The binder covered a patch of strands and loops on the sporulation protein YqfC from Eubacteriales, where aromatic and aliphatic side chains lay among acidic ones. The binder itself was a helical miniprotein of 91 residues.

Target sequence, possibly a single domain of the protein: MLERKSPFVCSVNGAKEISIENYGSLGDFSDKKIVLNCYKCKMVIEGEGLLIEYFTDVDMKITGHIHSIHF

Starting binder: NSPEEYLREAKRVAERIKRLVKKPSAMKKVVAFAAIYAFEGKEIALKYAKQVGLSEEVVDILLDFGDRMGSVEAMKILAKELEKVLKELEQ

Structure prediction before any mutation:
């Protein structure tokens, strides 16, 4: 490994909100599924009414009814 | 184009957006659009704008900026200027 990125950090609030820091890139997204490409993994968030409420070069916030988060 | 021109134009566009977008919740989506445009590209940003229901006027202003500047650096600068507007609205 010649290059490394900081690990992502996520916080989940009551299955209604997830905040993610240091994600890599946004993949496919819809109201039912959001994919994030992170360092050495792919984060898959599934649910209903999922919305990217906030997105910057550092962090993101997703709201809705979160059913699962896969790595 | 130069970094000085990018910043000057980004400030002008951010001020125009500030006059149109008064709610912090709406401004968050505008910031997200610009950031997605910068990091994922115009096509993905337009998909996001449709999903969250950004006004056509706001989207047109941001697309015009992207087209005129033609630079990822410029769009990153605009996203940062818009983030400043968001912070002002949240006070």
């Amino acid at each position: 490994m010649l290059e490394r990125k900081s690990p992502f950090v996520c916080s989940v609030n009551g299955a209604k909100e997830i905040s993610i820091e240091n994600y890599g890139s946004l993949g496919d997204f819809s109201d039912k599924k959001i994919v994030l490409n992170c360092y050495k993994c792919k984060m898959v968030i599934e649910g209903e009414g999922l919305l990217i409420e906030y997105f910057t070069d550092v962090d993101m916030k997703i709201t809705g009814h979160i059913h699962s988060i896969h790595f | 184009n130069s970094p000085e021109e990018y910043l000057r134009e980004a400030k002008r566009v951010a001020e125009r957006i500030k006059r149109l977008v008064k709610k912090p919740s709406a401004m968050k989506k505008v910031v997200a659009f610009a950031a997605i445009y910068a990091f994922e590209g115009k096509e993905i940003a337009l998909k996001y704008a449709k999903q969250v229901g950004l006004s056509e006027e706001v989207v047109d202003i941001l697309l015009d900026f992207g087209d005129r500047m033609g630079s990822v650096e410029a769009m990153k600068i605009l996203a940062k200027e818009l983030e400043k507007v968001l912070k002002e609205l949240e006070q």

All structures and binding outcomes here were predicted by computer, and none was measured.

At the start, binder helix 2 lay against target L26 and the stretch from Y54 to D57. Helix 3 met target D28, F29, L51 and I52, while helix 5 reached target Y54 and D57. Each design was built on the best design so far and compared with it.

The first design made A32V, I36L and F39Y in helix 2, and predicted binding improved. V32 lay against target Y54, whereas the alanine had touched F55. L36 kept target F55 but left L26, and Y39 added F55 to its contact with D57. Binder K80 lost its salt bridge to target D57. A closer fit around the target's aromatic rings may explain the gain, though no single substitution could be credited. All three were kept.

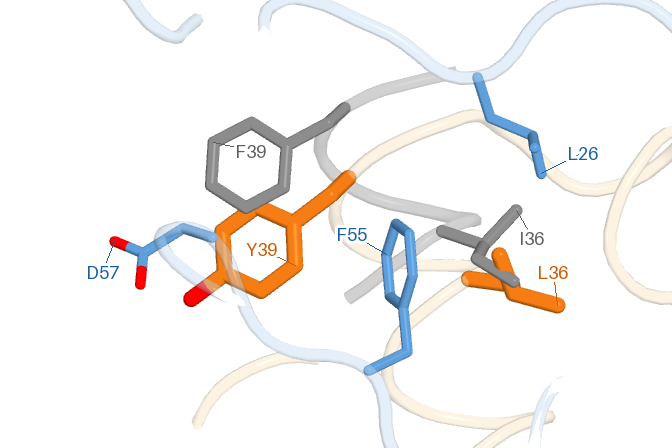
F39Y and I36L beside target L26, F55 and D57, with old side chains gray, new ones orange and target residues blue. Each close-up shows one of several predicted models, with close polar atoms joined by dashes; only those that persist from model to model count as bonds in the text.

K29V in helix 2 and I44W in helix 3 left predicted binding essentially unchanged. Neither residue at binder position 29 held a steady contact. The tryptophan spread from target F29, which the isoleucine had touched, to G27 and D28. Covering more surface brought no evident benefit, and the pair was set aside.

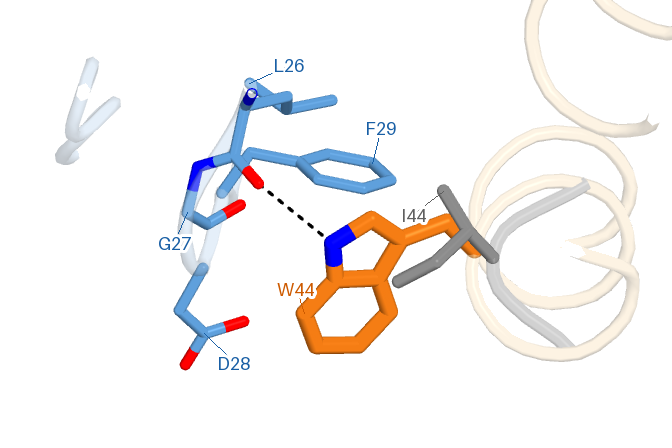
I44W with target L26, G27, D28 and F29.

With K28F and A35R in helix 2, predicted binding fell sharply. K28 had only grazed target E53, and A35 had rested on target F55. The variant could not be placed reliably on the target, so there were no new contacts to explain the loss. Both were dropped.

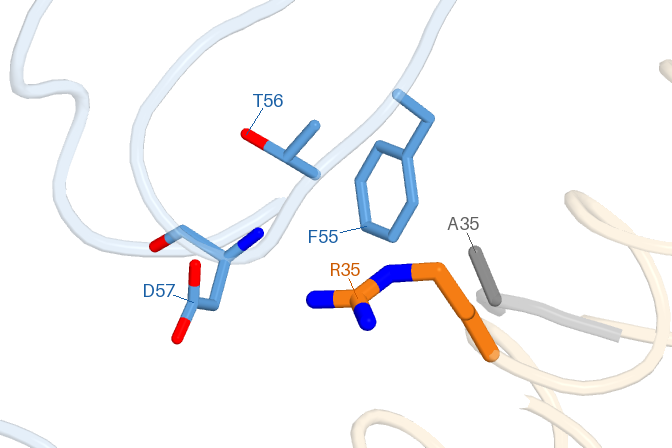
A35R near target F55, T56 and D57.

K47I and Q51V, both in helix 3, reduced predicted binding. I47 still touched target F29, but lacked the lysine's salt bridge to D28 and hydrogen bond to the F29 backbone. V51 made no steady contact, whereas the glutamine had touched target F29 and bonded to the L50 backbone. These nonpolar replacements probably gave up polar interactions for nothing in return, and were discarded.

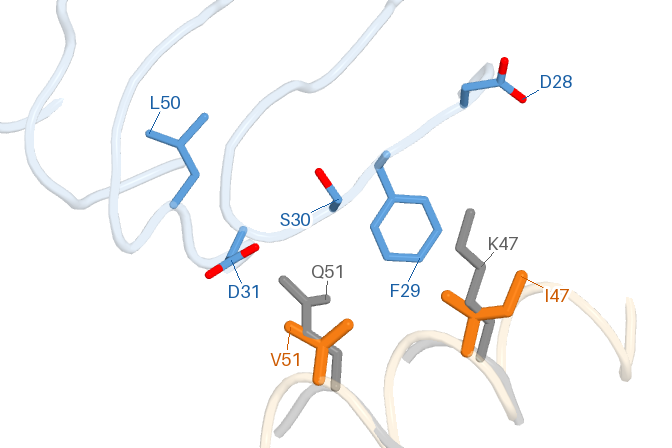
Q51V and K47I with target D28, F29, S30, D31 and L50.

The next design combined A35I, Y39H and E40R in helix 2, and predicted binding was greatly reduced. All three original residues had touched target F55, and E40 had also hydrogen-bonded to the backbone of target L26. No dependable complex emerged, and the design was abandoned. Arginine cannot accept a hydrogen bond as a carboxylate does, which offered one possible cause.

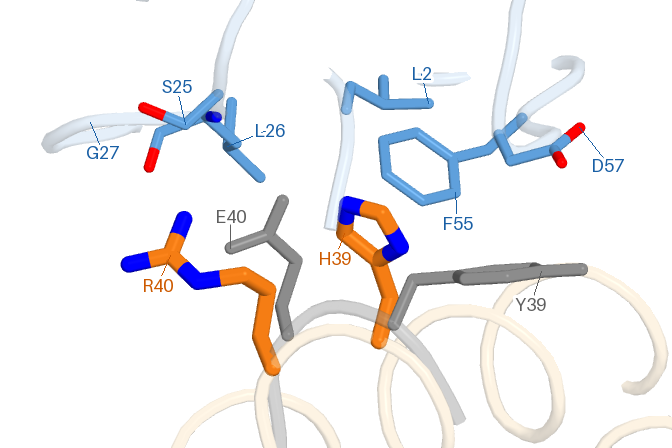
E40R and Y39H, laid onto the earlier design's pose, with target L2, S25, L26, G27, F55 and D57.

E40Q in helix 2 with I44E in helix 3 also lowered predicted binding steeply. The binding arrangement became uncertain. The pair removed the charge from the residue bonded to the target L26 backbone and put a charge where isoleucine had met target F29, next to the acidic D28. Either could have been costly, and neither was kept.

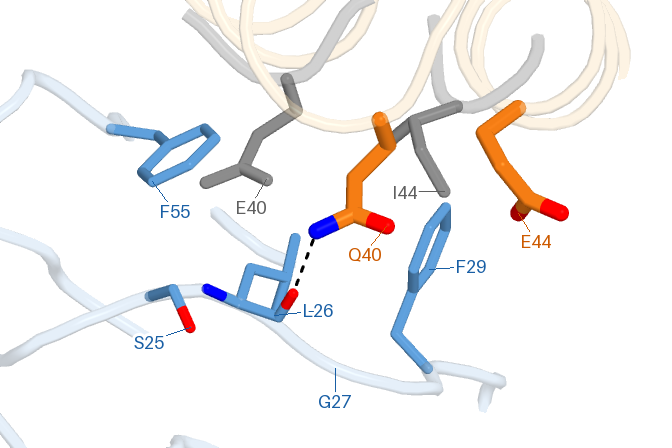
E40Q and I44E near target S25, L26, G27, F29 and F55.

After K28E and L36N in helix 2, predicted binding was far weaker. The model found no convincing placement. A glutamate might have been repelled by target E53, which K28 had brushed, and asparagine was probably a poor substitute for leucine against the nonpolar ring of target F55. The best design so far stood.

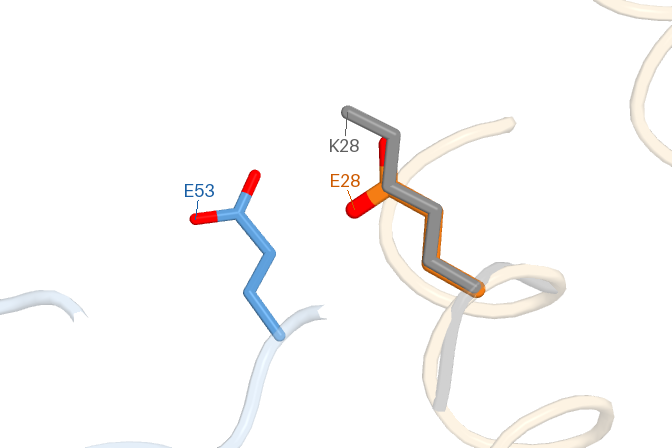
K28E, laid onto the earlier design's pose, with target E53.

A35N in helix 2 and I44T in helix 3 improved predicted binding. N35 kept the alanine's contact with target F55, added T56 and hydrogen-bonded to the F55 backbone. T44 touched target F29 as the isoleucine had. Binder K80 regained its salt bridge to target D57, while Q51 lost its bond to the target L50 backbone. A strand can leave backbone groups available to an amide side chain, so the new bond was a plausible contributor. Both substitutions were carried forward.

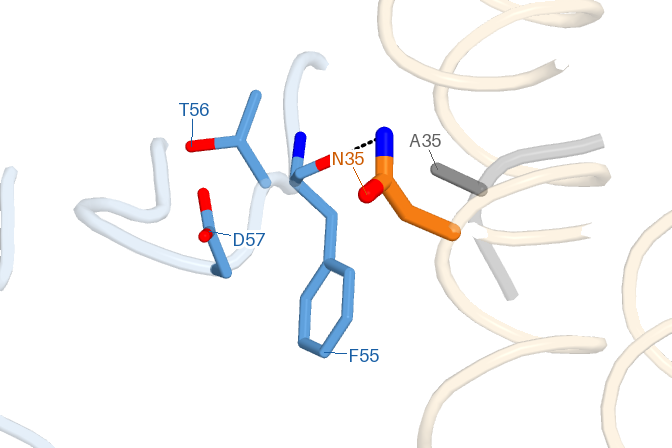
A35N with target F55, T56 and D57.

Predicted binding declined with V52N in helix 3 and D60E in helix 4. Valine and asparagine alike only skimmed target L51, and position 60 had no steady contact in either form. The contacts did not explain the result, and the pair was dropped.

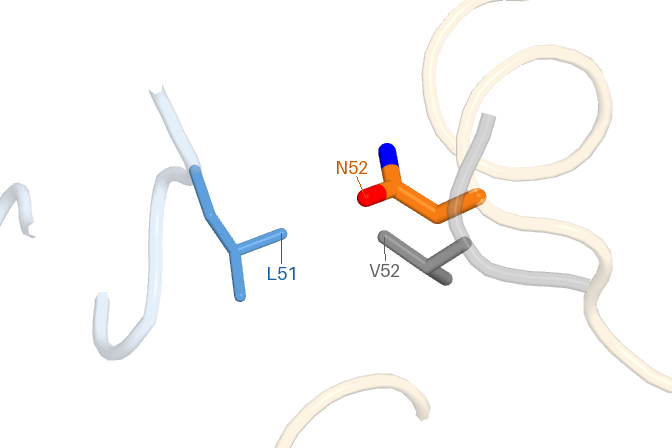
V52N beside target L51.

V32Y and N35L in helix 2, together with K47R in helix 3, greatly reduced predicted binding. No trustworthy complex was obtained. Tyrosine may have crowded the space V32 filled against target Y54 and F55, and leucine could not make the side-chain hydrogen bond of N35. Arginine retained the charge that had paired with target D28, but its own effect was unknown. None was retained.

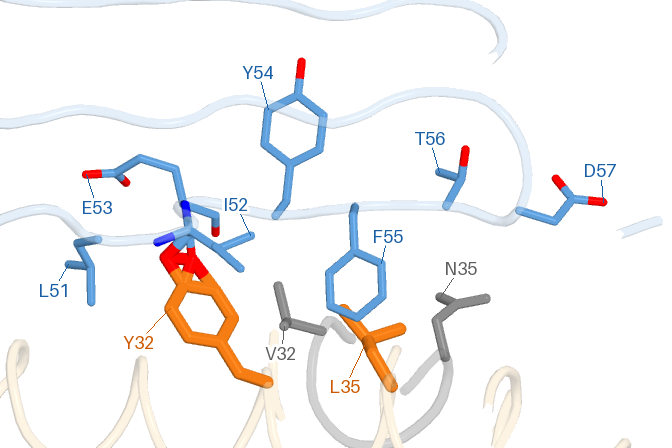
V32Y and N35L along target L51 through D57.

The design with Y39W in helix 2, Q51S in helix 3 and E83T in helix 5 showed a large drop in predicted binding. Y39 had been touching target M1, L2 and D57, Q51 had met target F29, and E83 had met target T56. With the variant's position unresolved, the bulkier ring and the shortened side chains all remained suspects. The design was set aside.

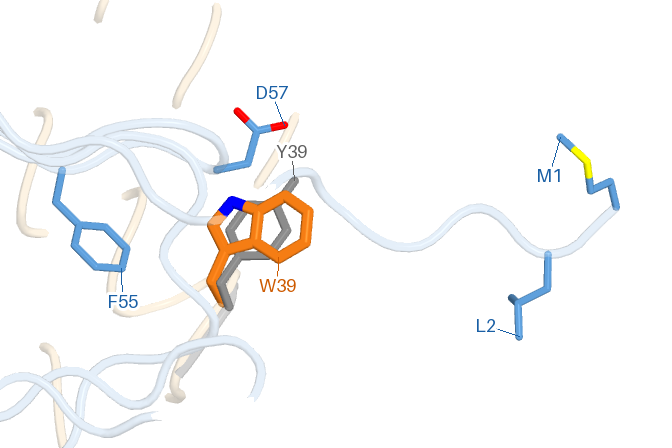
Y39W near target M1, L2, F55 and D57.

K80E and E83F in helix 5 reduced predicted binding substantially. Reversing the charge at position 80 removed the salt bridge to target D57 and left no steady contact. F83 lay on target Y54, whereas the glutamate had touched T56 and sat close to the like-charged D57. Binder N35 also lost target T56. The new aromatic contact apparently did not offset these changes, and both substitutions were discarded.

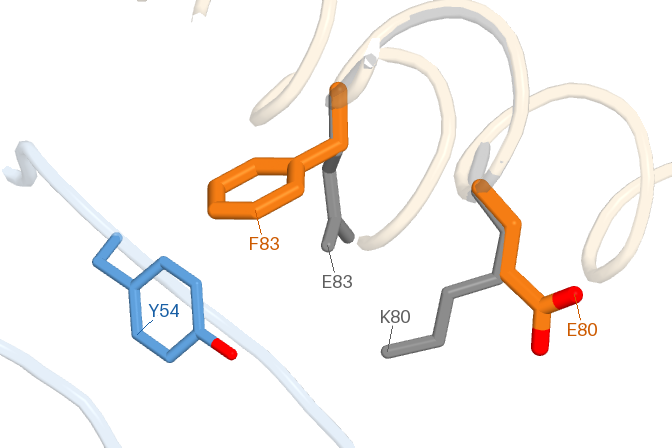
E83F and K80E with target Y54, the old binder laid onto the new pose.

With N35R in helix 2 and V52A in helix 3, predicted binding was reduced. R35 preserved the asparagine's contacts, including the bond to the target F55 backbone, and A52 grazed target L51 as valine had. Elsewhere, binder E40 lost its hydrogen bond and packing with target L26, and Y39 left target D57. Those indirect losses may have outweighed the contacts helix 3 gained around target L50 and L51. The pair was not kept.

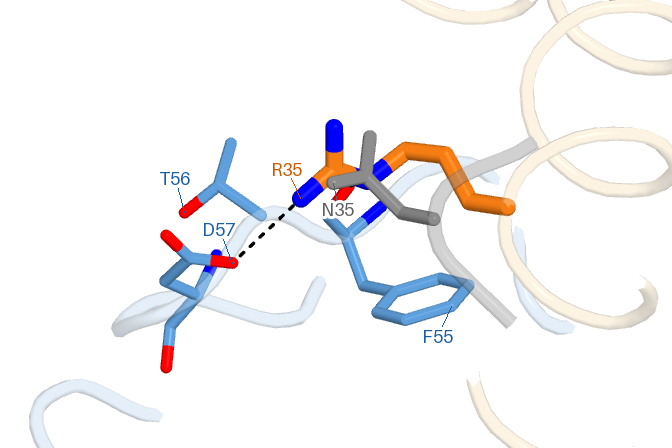
N35R with target F55, T56 and D57.

Y39I in helix 2 and L86A in helix 5 improved predicted binding. The tyrosine had reached target M1, L2 and D57, whereas isoleucine settled along F55, T56 and D57. A86 gave up the leucine's contact with target Y54. Binder E40 gained target F55, and Q51 recovered its bond to the target L50 backbone. The gain came despite the loss of salt bridges from binder K28 to target E53 and binder K80 to target D57, perhaps because helix 2 fitted better around F55. This became the best design so far.

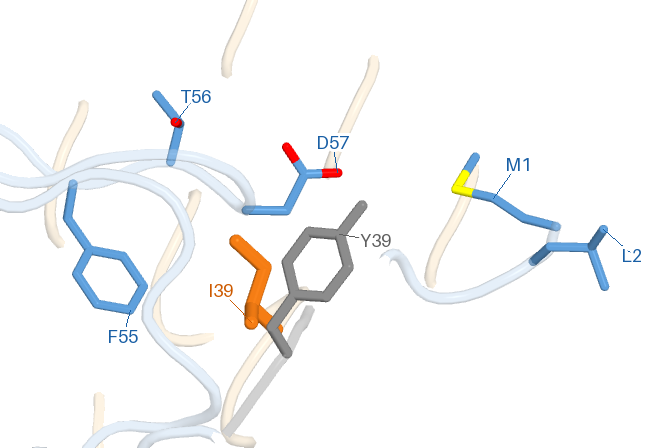
Y39I with target M1, L2, F55, T56 and D57.

Predicted binding dropped steeply with L36V in helix 2 and E83V in helix 5. V36 still touched target F55, and V83 lost only a glancing contact with target Y54. Binder V32, however, came away from both rings. The shorter, branched residue at 36 may have changed how the helix sat, although its effect was not isolated. Both were dropped.

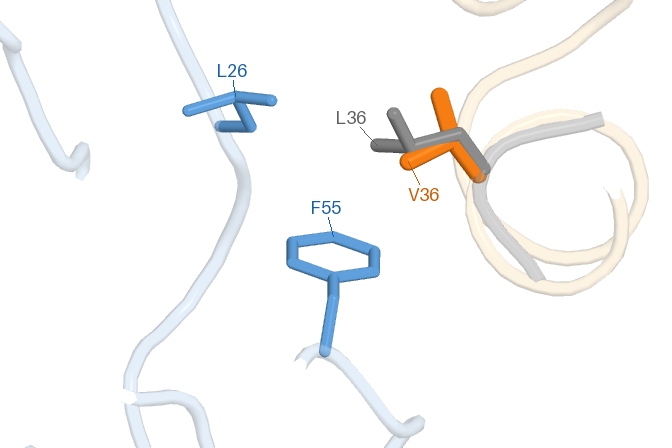
L36V with target L26 and F55.

T44I and Q51F in helix 3 reduced predicted binding. The restored isoleucine only brushed target L26 and F29, whereas threonine had rested against F29. F51 turned to target S30 and D31, giving up the glutamine's contact with F29 and its bond to the L50 backbone. A looser hold on target F29 was a likely explanation, and the best design so far remained.

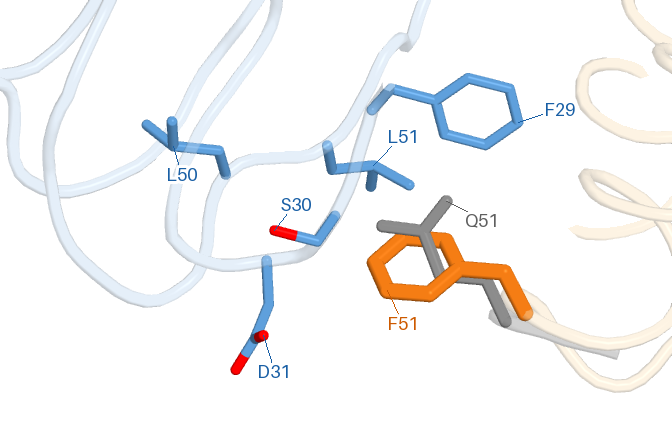
Q51F with target F29, S30, D31, L50 and L51.

K29Q, N35T and L36Y, all in helix 2, lowered predicted binding by a wide margin. The complex could not be modelled with certainty. K29 had scarcely reached target L51, but N35 and L36 had both engaged target F55. Threonine may have been too short for the backbone bond, or tyrosine too large for the leucine's place. None was kept.

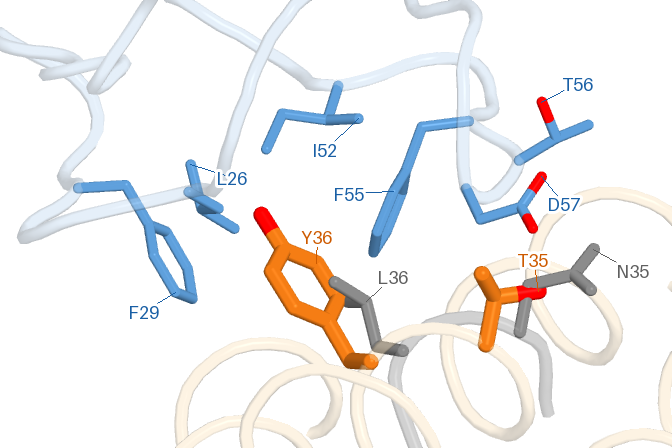
L36Y and N35T near target L26, F29, I52, F55, T56 and D57.

For K47W with Y48P in helix 3, predicted binding was greatly reduced. Both original residues had lain against target F29, with K47 bonded to its backbone and Y48 to that of target I52. The variant had no reliable binding position. Besides removing those side chains, it put a proline inside a helix, which could have distorted the fold. It was discarded.

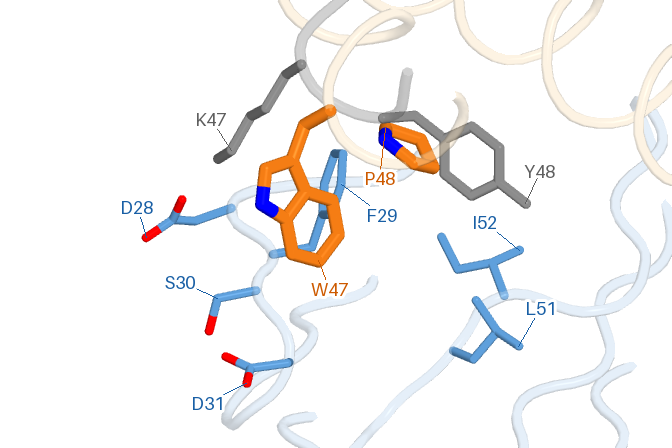
K47W and Y48P near target D28, F29, S30, D31, L51 and I52.

V31I in helix 2 and Q51L in helix 3 improved predicted binding. Binder position 31 had no steady contact before or after. Binder L51 gave up the bond to the target L50 backbone, but kept F29 and added S30, while binder K29 came to rest on target L51. Leucine may have suited the F29 ring, which neither valine nor phenylalanine had reached from this position, though an indirect effect of V31I remained possible. Both were kept.

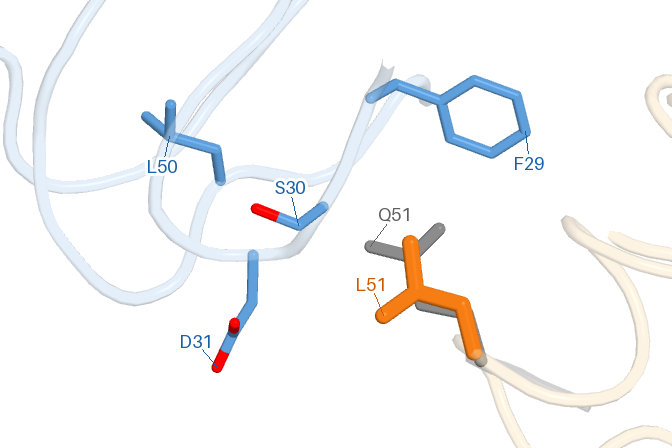
Q51L with target F29, S30, D31 and L50.

This was the best design overall, with a confidently modelled interface and predicted binding greatly improved over the start. It carried V31I, A32V, A35N, I36L, F39I, I44T, Q51L and L86A.

Final binder: NSPEEYLREAKRVAERIKRLVKKPSAMKKVIVFANLYAIEGKETALKYAKLVGLSEEVVDILLDFGDRMGSVEAMKILAKELEKVAKELEQ

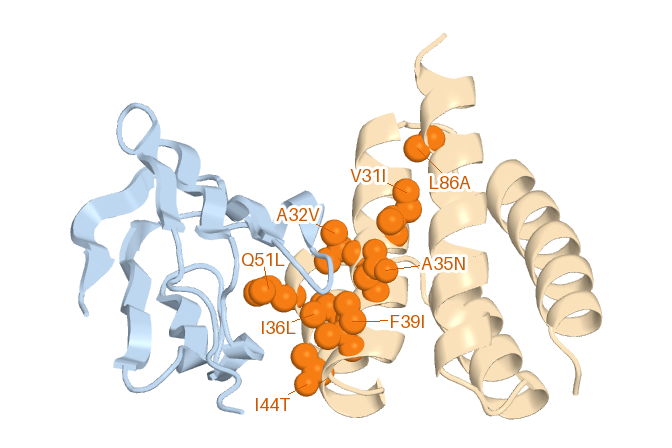
The final complex, with the target pale blue, the binder pale orange and side chains that differ from the start as orange spheres.

The predictions favored a binder that gripped target F55 and its neighbor Y54 with helix 2, and target F29 with helix 3. On helix 2, that meant moderately sized aliphatic residues at 32, 36 and 39, an asparagine at 35 bonding to the target F55 backbone, and a glutamate at 40 bonding to the target L26 backbone. On helix 3, target F29 was surrounded by threonine at 44, lysine at 47, tyrosine at 48 and leucine at 51. The lysine also paired with target D28, and the tyrosine bonded to the target I52 backbone. Helix 5 needed no steady contact in the best design.

The predictions disfavored designs that removed the backbone-bonding side chains at binder positions 35, 40, 47 or 48, placed new acidic residues near the target's own, or replaced L36 with something smaller, polar or bulky. Large rings added at 32, 39, 44 or 51 generally brought no gain, and the one success, F39Y, was later surpassed by a design with isoleucine there. Because substitutions were always made in groups, these preferences remained inferences about the individual positions.